Peptidase M15A C-terminal domain-containing protein and a designed minibinder, one replacement at a time

The target is the peptidase M15A C-terminal domain-containing protein from an unclassified Sphingomonas.

Target sequence: MATPALAQSAPGAAEYRAWMGKGPNRVRVRAFEAFLRRFGVAGVLPTQQILRTASAWRTCGTPFEVPPPGTWGRIVPSLRFIRDQVRPRVGPVEAVSGYRNPRLNHCAAGAPQSAHLGFWGVDLVPTTRITRRQLFSRLCALHASATGRSAGFGLGFYTGTRFHVDTKSWRLWGSNNRSGTSPCR

Starting binder sequence: MKINAKNFNELMKEVLKSAKDDKEAQEIMKEAKEYYGDEFEYLVDHFKNGGDIEDIDDDEDLEIVADVLLALAVAMPGEKPYELYEKAFEEN

The predicted pose of the binder on its target:
């Protein structure tokens, strides 16, 4: 449960505009969006959502970050998997966390081997009225399927309806980043 | 970072050549010039003339190379800049 004083919404359009105006961020975003278009994944999720860092962004320094260009290729298969496999099963989703540089990941109490450190995936929240039970059932079935296995679907569940998607390696986790606490077990 | 200097120079030449005919790349370079000023133009001229990446040791200049030139290499349409990107960071 977030504390009342720290129950922060994900950074939105106003925060994105302010952040875009700082340093080279506009240049970085324009190049990243060209990359997404080149690989046919522009528009799978709004760019501003993909670039979100962490829920604790007010404490940990930055609401958004464009990852280094060498990491960009890692998100492409994950965005394709979200478009082609996740969304058809769970409906529309919002990305609430993407890349976390090492300093920010530490500040936000992220796992030391988090896929977010390498820009492998995103944390998502459904934007429609899907129950936790429905979400678990549908995503666990996808994870167990041949499609999920061949994609290297990494699936994590957190509180509420927040879940993690990557295509780094086929694995599961739940609370405290442990596989034994996954609802799919 | 493992850089093959010859392949990096070839990458930079191809990136700058390909950018001439790509409207998105031109907008990126225009914004880079607006933000980084003459430093960006200096780096472009450096690589156009076959300059070595190892001659670039200023942290702000290396940031420009990464933010603009390497980003263009991975973002441009067509396979040749991407293939050269991979070779620039391969050993042998």
């Amino acid at each position: 449960m977030a504390t009342p004083a720290l129950a922060q919404s994900a950074p939105g359009a106003a925060e994105y505009r302010a952040w875009m105006g700082k340093g080279p961020n506009r240049v970085r975003v324009r190049a990243f969006e060209a990359f997404l278009r080149r690989f046919g994944v522009a528009g799978v999720l709004p760019t501003q959502q993909i670039l979100r860092t962490a829920s604790a962004w007010r404490t940990c320094g930055t609401p958004f970050e464009v990852p280094p260009p060498g990491t960009w290729g890692r998100i492409v298969p994950s965005l394709r998997f979200i478009r082609d496999q996740v969304r058809p099963r769970v409906g529309p989703v919002e990305a609430v966390s993407g890349y976390r540089n090492p300093r920010l990941n530490h500040c936000a109490a992220g796992a030391p081997q988090s896929a977010h450190l390498g820009f492998w995936g995103v944390d998502l929240v459904p934007t429609t009225r899907i129950t936790r039970r429905q979400l678990f059932s549908r995503l666990c079935a996808l994870h167990a399927s041949a499609t999920g296995r061949s994609a290297g679907f990494g699936l994590g569940f957190y509180t509420g309806t927040r879940f993690h998607v990557d295509t780094k390696s086929w694995r599961l986790w739940g609370s405290n980043n442990r596989s034994g606490t996954s609802p799919c077990r | 970072m493992k850089i093959n200097a010859k392949n990096f120079n070839e990458l930079m030449k191809e990136v700058l050549k390909s950018a001439k005919d790509d409207k998105e790349a031109q907008e990126i370079m225009k914004e880079a010039k607006e933000y980084y000023g003459d430093e960006f133009e200096y780096l472009v001229d450096h690589f156009k003339n076959g300059g070595d990446i190892e001659d670039i040791d200023d942290d702000e200049d290396l940031e420009i190379v990464a933010d603009v030139l390497l980003a263009l290499a991975v973002a441009m349409p067509g396979e040749k800049p991407y293939e050269l990107y991979e070779k620039a960071f391969e050993e042998n």

Every complex described here is a computed model, and every verdict on binding is a prediction rather than a measurement.

The first mutant carries Glu79Asp, on the binder's helix 5. If this replacement is introduced, the predicted verdict for binding is a large impairment. In the starting design, Glu79 only grazes the target's Arg38. With Asp79 the model no longer settles on a reliable placement of the binder, so there are no new contacts to read. The charge is unchanged and the side chain is merely shorter, so the old contact does not explain so large a drop. The starting design remains the current lead.

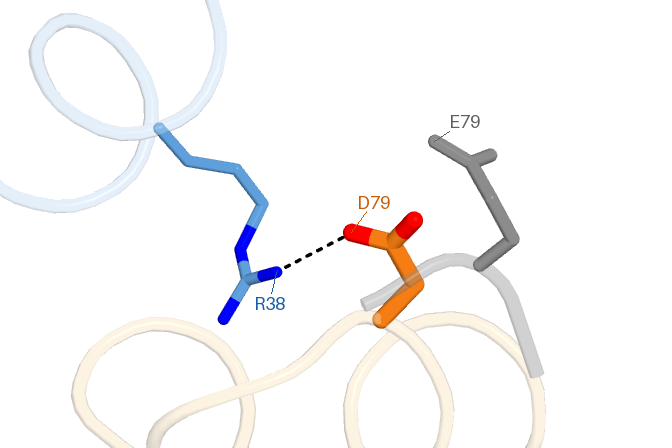
Close-up of Glu79Asp, with the old side chain in gray, the new one in orange and the target's Arg38 in blue. These views use one predicted model apiece and draw its polar contacts as dashes; the description keeps to bonds found in a majority of the models.

The next mutant combines two replacements on the binder's helix 2, Glu31Gly and Tyr35Glu. For binding to the target, the pair is predicted to be strongly detrimental. Glu31 lies against the target's Arg26 and Arg30 and forms a salt bridge with Arg30, while Tyr35 rests on the target's Gly23 and Pro24. The modelled complex with both changes has no dependable arrangement. Glycine removes a charged side chain and glutamate replaces an aromatic one, but this mutant alone cannot say which matters more. The lead is unchanged.

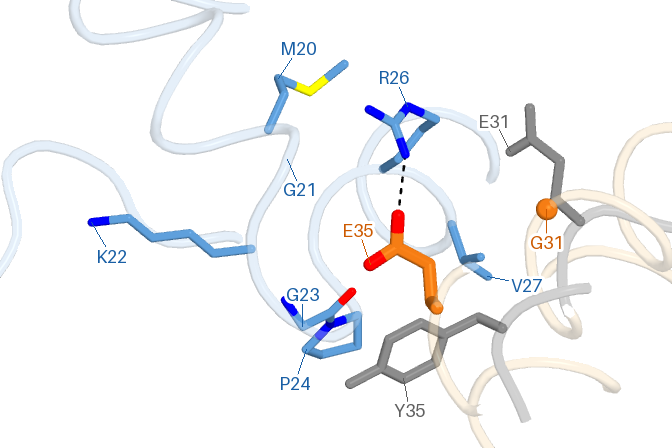
Close-up of Glu31Gly and Tyr35Glu, with the target's Met20, Gly21, Lys22, Gly23, Pro24, Arg26 and Val27.

Tyr35Glu is then tried alone, with Glu31 kept. Were the binder to take on this replacement, the predicted result would be a large loss of binding. Again the model finds no placement it can trust, and the tyrosine's contact with the target's Gly23 and Pro24 cannot be recovered from it. The likely reason is that a charged, non-aromatic side chain is a poor substitute for tyrosine beside glycine and proline. Tyr35Glu is thus enough to spoil the prediction by itself, and the separate effect of Glu31Gly stays unknown. The starting design is still the lead.

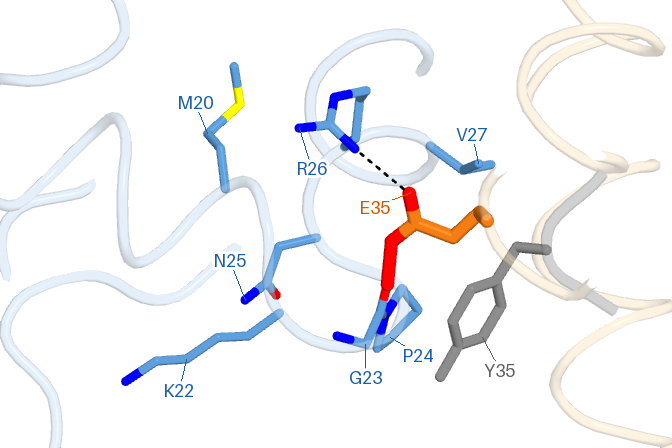
Close-up of Tyr35Glu, with the target's Met20, Lys22, Gly23, Pro24, Asn25, Arg26 and Val27.

On helix 5, Tyr82Lys replaces an aromatic side chain with a positively charged one. For the binder carrying it, the predicted association with the target is about on par with the current lead. Tyr82 had covered the target's Arg38 and Phe39; Lys82 holds no steady contact. Backbone hydrogen bonds to Arg38 from the binder's Val74, Met76 and Gly78 disappear too. In exchange, the binder's Asp22 and Glu24 form salt bridges with Arg38, and Val74 reaches the target's Pro69. These gains may offset the losses. The mutant is not carried forward.

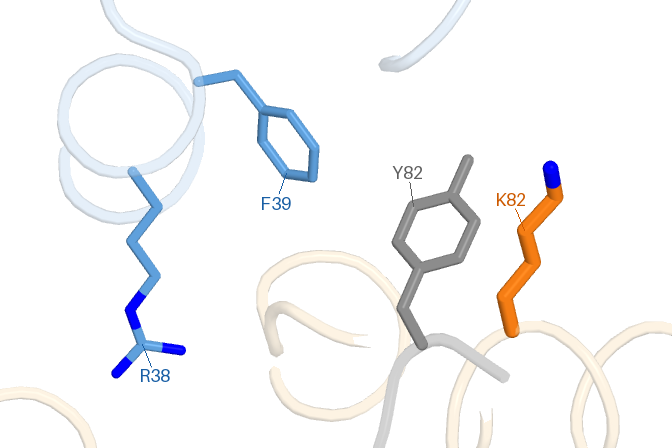
Close-up of Tyr82Lys, with the target's Arg38 and Phe39.

Another double mutant brings together Glu24Leu on helix 2 and Leu70Tyr on helix 4. If both are introduced, the predicted verdict for binding is a severe impairment. Glu24 sits against the target's Ala34 and pairs with Arg37 in a salt bridge, whereas Leu70 just brushes the target's Pro69. The model gives no trustworthy position for either new side chain. Leucine cannot keep the charge pairing with Arg37, which may contribute, but the two replacements are not separated here. The lead stays as it was.

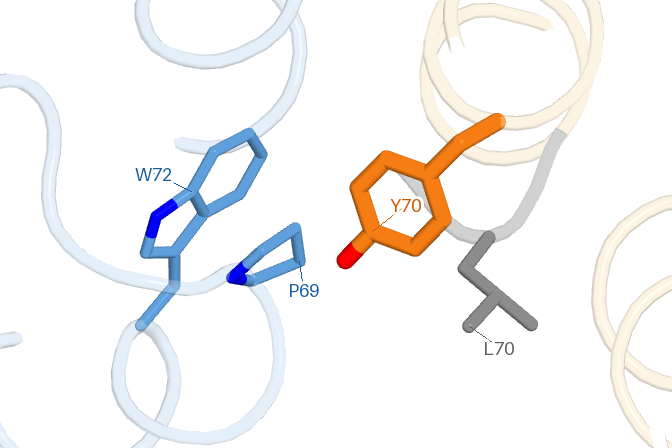
Close-up of Leu70Tyr, with the target's Pro69 and Trp72.

Position 24 is tested alone with Glu24Met. For binding to the target, this replacement is predicted to be detrimental, though less drastically than the previous pair. Met24 still lies against the target's Ala34, but the salt bridge with Arg37 is gone, and the binder's Tyr82 also loses its contact with Arg38. A plausible reading is that an uncharged side chain fills the space without answering the arginine's charge. The starting design continues as the lead.

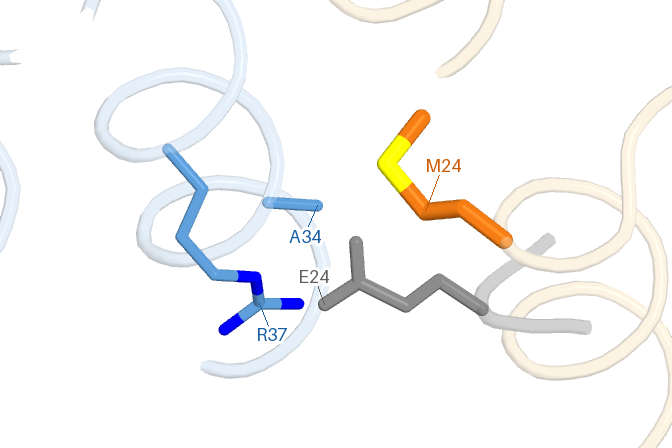
Close-up of Glu24Met, with the target's Ala34 and Arg37.

Asp67Asn, on helix 4, swaps a negative side chain for a neutral one of nearly the same size. Were the binder to take it on, the predicted result would be a plain loss of binding. Asp67 both touches the target's Arg28 and forms a salt bridge with it; Asn67 keeps the touch and loses the salt bridge. Since size hardly changes, the missing charge is the likely cause. The current lead keeps its aspartate.

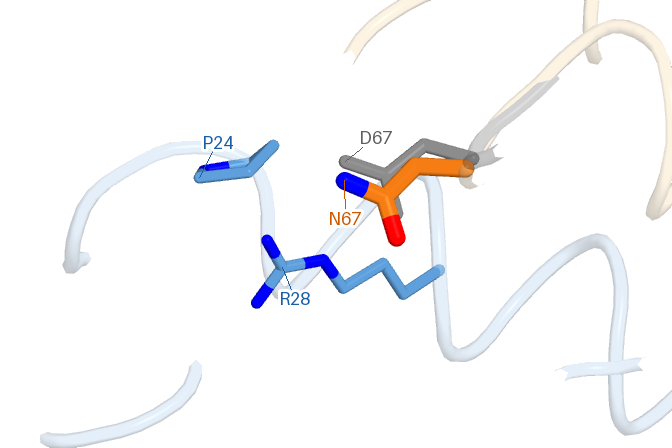
Close-up of Asp67Asn, with the target's Pro24 and Arg28.

The following mutant joins Glu27Leu on helix 2 with Glu79Ala on helix 5. For the binder carrying both, the predicted association with the target is roughly on par with the current lead. Residue 27 has a marginal contact with the target's Arg30 before and after, and residue 79 likewise with Arg38. With such slight contacts preserved, a small effect is unsurprising. Alanine at 79 is tolerated in this pairing although aspartate alone is not, so loss of the charge there does not look costly in itself. The pair is not adopted.

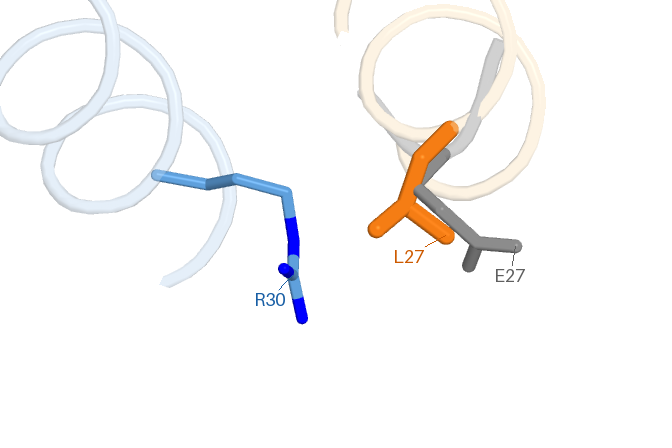
Close-up of Glu27Leu, with the target's Arg30.

Tyr36Met changes the residue next to Tyr35 on helix 2. If it is introduced, the predicted verdict for binding is a large impairment. Tyr36 makes only a light contact with the target's Pro24, and with Met36 the modelled complex has no reliable arrangement. Methionine is nonpolar but not aromatic, and that difference may matter beside a proline, although so faint a contact hardly accounts for the size of the drop. The lead is still the starting design.

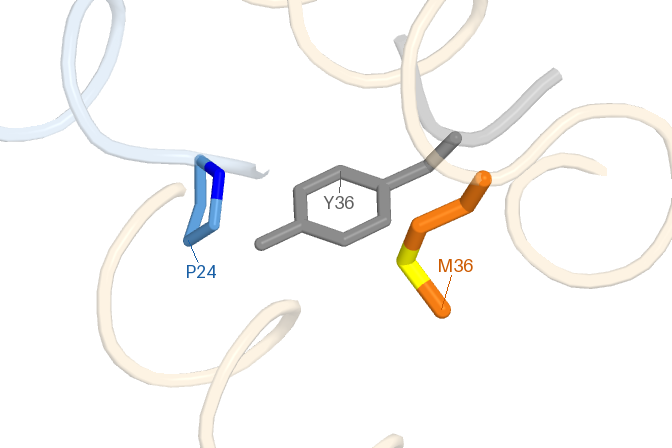
Close-up of Tyr36Met, with the target's Pro24.

In the loop before helix 5, Gly78Ala adds a single methyl group. For binding to the target, this replacement is predicted to be beneficial. Gly78 gives a backbone hydrogen bond to the target's Arg38, whereas Ala78 merely grazes that arginine. On contacts alone this looks like a loss, so the interface does not explain the gain. Gly78Ala is carried forward, and the binder with Ala78 becomes the current lead.

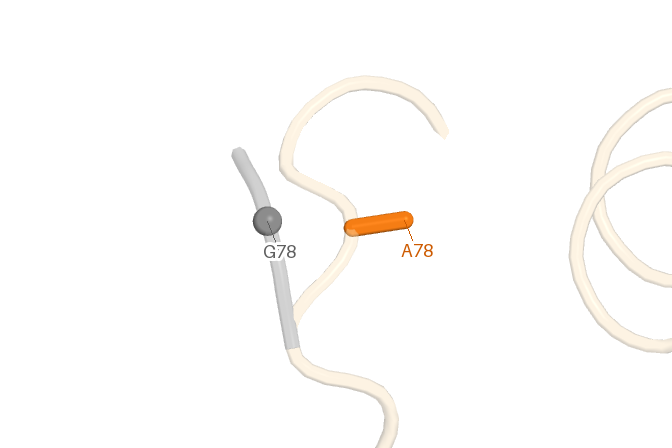
Close-up of Gly78Ala; no target residue is close enough to be drawn.

Asn4Thr lies in a loop near the start of the binder. Were the binder to take on this replacement, the predicted result would be essentially no change in binding. Neither Asn4 nor Thr4 holds a steady contact with the target, and both are small, polar and uncharged, which fits the flat outcome. The lead, with Ala78, is retained.

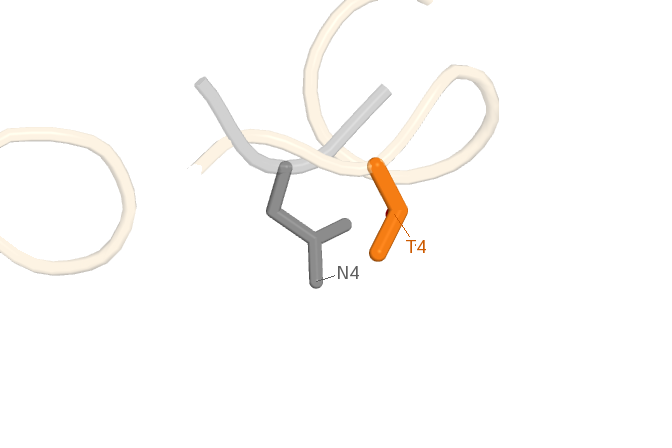
Close-up of Asn4Thr; no target residue is close enough to be drawn.

Ala78Met returns to the loop position, now with a much longer side chain. For the binder carrying it, the predicted association with the target is disfavored relative to the current lead. Met78 loses even the light contact with the target's Arg38. Elsewhere on the binder, Val74 leaves the target's Phe35 for Pro69, Met76 loses its backbone hydrogen bond to Arg38, and Tyr82 comes away from Arg38. New salt bridges from Asp22 and Glu24 to Arg38 do not appear to compensate. Methionine's bulk is the probable problem. Ala78 stays.

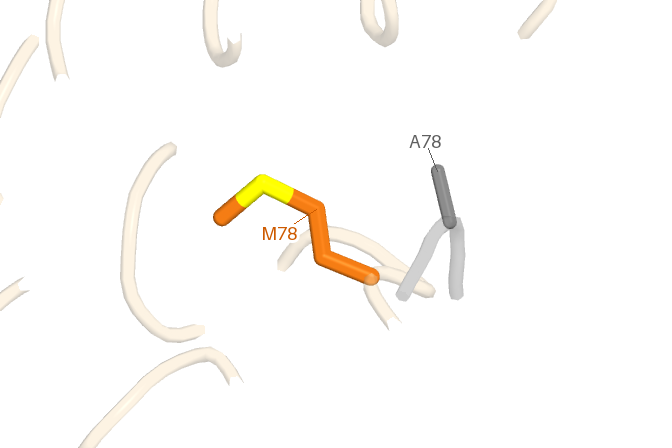
Close-up of Ala78Met; no target residue is close enough to be drawn.

Glu39Arg reverses a charge on the binder's helix 3. If it is introduced, the predicted verdict for binding is an improvement. Neither Glu39 nor Arg39 has a steady contact with the target, so the contacts offer no explanation. This replacement is carried forward, and the current lead now has both Ala78 and Arg39.

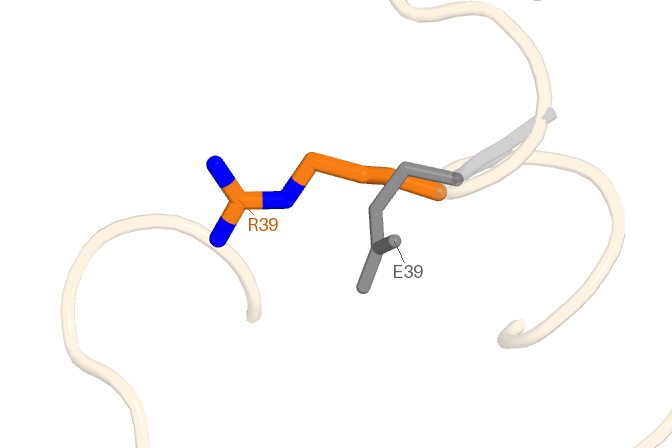
Close-up of Glu39Arg; no target residue is close enough to be drawn.

Two replacements on helix 4 come next as a pair, Ala66Arg and Val74Leu. For binding to the target, they are together predicted to be beneficial. Ala66 barely meets the target's Pro69; Arg66 covers it more fully, but brings a positive charge near the target's Arg28. Val74 touches the target's Phe35 and Trp72, while Leu74 touches Phe35 and Pro69; both keep the backbone hydrogen bond to Arg38. The binder's Glu24 loses its contact with Ala34, and Tyr85 its hydrogen bond to the backbone of Gly70. Larger side chains over Pro69 may help, but credit cannot be divided between the two. Both enter the current lead.

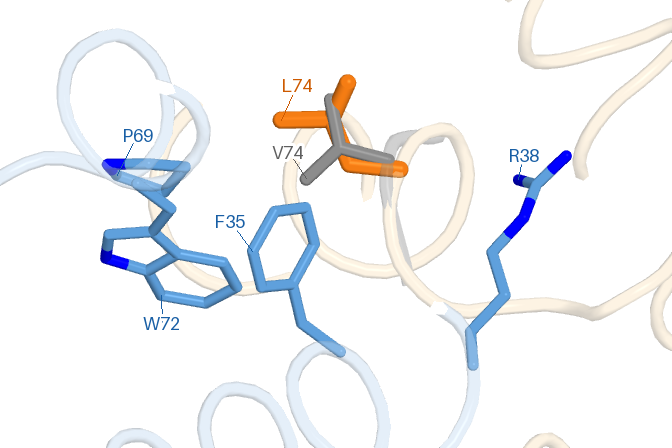
Close-up of Val74Leu, with the target's Phe35, Arg38, Pro69 and Trp72.

Tyr82Asp revisits helix 5 with a negative charge. Were the binder to take on this replacement, the predicted result would be a loss of binding. Asp82 forms a salt bridge with the target's Arg38, and Glu24 regains its contact with Ala34, but the tyrosine's broad contact with Arg38 and Phe39 is lost. Apparently the new charge pairing does not repay the missing aromatic surface. Lysine here was about neutral in an earlier lead, with compensating contacts elsewhere, so tyrosine is useful rather than strictly required. The lead keeps Tyr82.

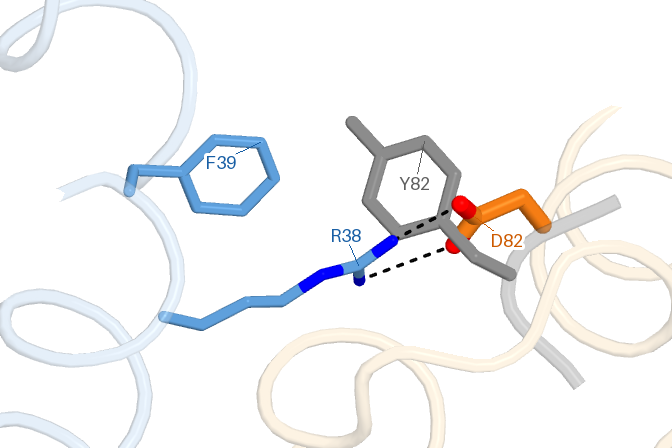
Close-up of Tyr82Asp, with the target's Arg38 and Phe39.

Leu74Trp puts a much larger aromatic side chain on helix 4. For the binder carrying it, the predicted association with the target is strongly disfavored relative to the current lead. Trp74 keeps Phe35, Pro69 and the backbone hydrogen bond to Arg38, and adds the target's Trp72. Yet the binder's Arg66 loses Pro69, and its Ala75 loses Ala34 and Phe35. Tryptophan is probably too large here and displaces its neighbors. Leu74 remains.

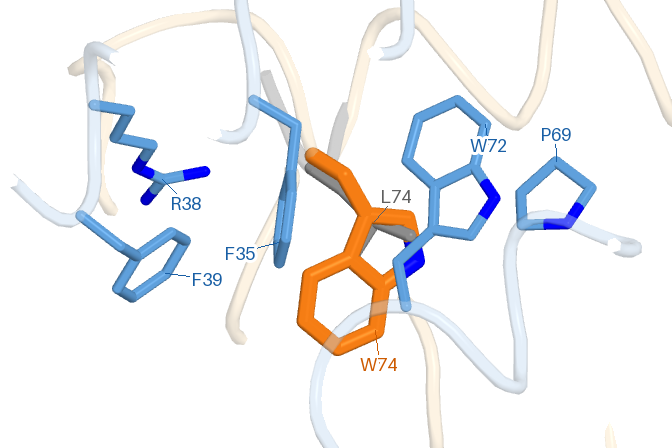
Close-up of Leu74Trp, with the target's Phe35, Arg38, Phe39, Pro69 and Trp72.

Tyr85Lys, also on helix 5, exchanges an aromatic side chain for a positive one. If it is introduced, the predicted verdict for binding is a large impairment. Tyr85 has a slight contact with the target's Gly70, and Lys85 has none that is steady. The binder's Tyr36 also loses Pro24, and Arg66 moves off Pro69, while Glu24 gains Ala34 and Glu31 gains Val27. Added positive charge may be unwelcome on a target surface rich in arginine. The current lead is unchanged.

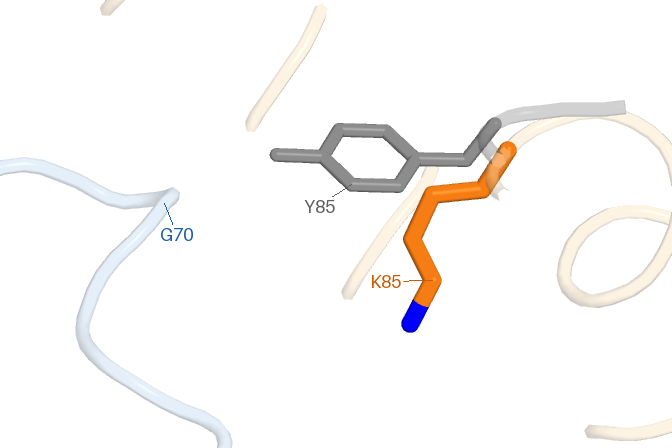
Close-up of Tyr85Lys, with the target's Gly70.

The best design overall is therefore the binder carrying Gly78Ala, Glu39Arg, Ala66Arg and Val74Leu, predicted to bind far better than the starting design.

Final binder sequence: MKINAKNFNELMKEVLKSAKDDKEAQEIMKEAKEYYGDRFEYLVDHFKNGGDIEDIDDDEDLEIVRDVLLALALAMPAEKPYELYEKAFEEN

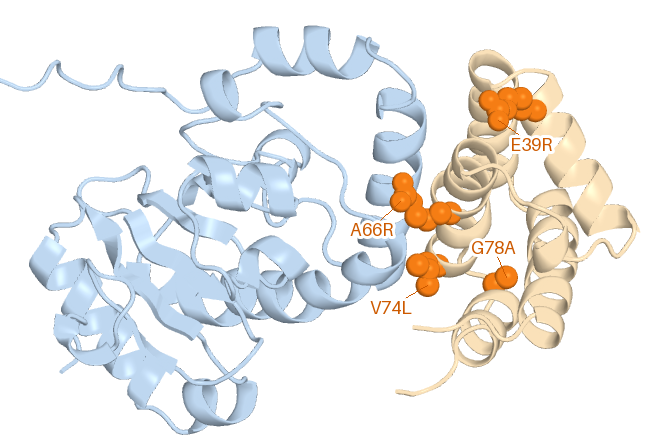
The whole final complex, with the target in pale blue, the binder in pale orange and the side chains that differ from the start as orange spheres.

What this target appears to want, first of all, is negative charge facing its arginines. The predictions favor Glu24 opposite Arg37 and Asp67 opposite Arg28, since neutral side chains at either position do worse. Glu31 pairs with Arg30 and is sensibly kept, though its replacement was never tested alone. Around Gly23 and Pro24, they favor the aromatic pair Tyr35 and Tyr36; glutamate at 35 and methionine at 36 both fare badly. On helix 5, Tyr82 suits Arg38 and Phe39 better than aspartate does, with lysine a possible neutral swap, and Tyr85 should not become lysine.

Along helix 4, the surface formed by Phe35, Pro69 and Trp72 favors a medium-sized nonpolar side chain at 74. Leucine does well there, though only alongside Arg66, and tryptophan is too much. Position 78 favors alanine over both glycine and methionine. Arginine at 39 is favored for reasons the contacts do not reveal, and position 79 is best left as glutamate, given the poor showing of aspartate. The broad advice is to keep the acids that meet arginines, keep the tyrosines, and avoid oversized side chains where the binder already fits closely.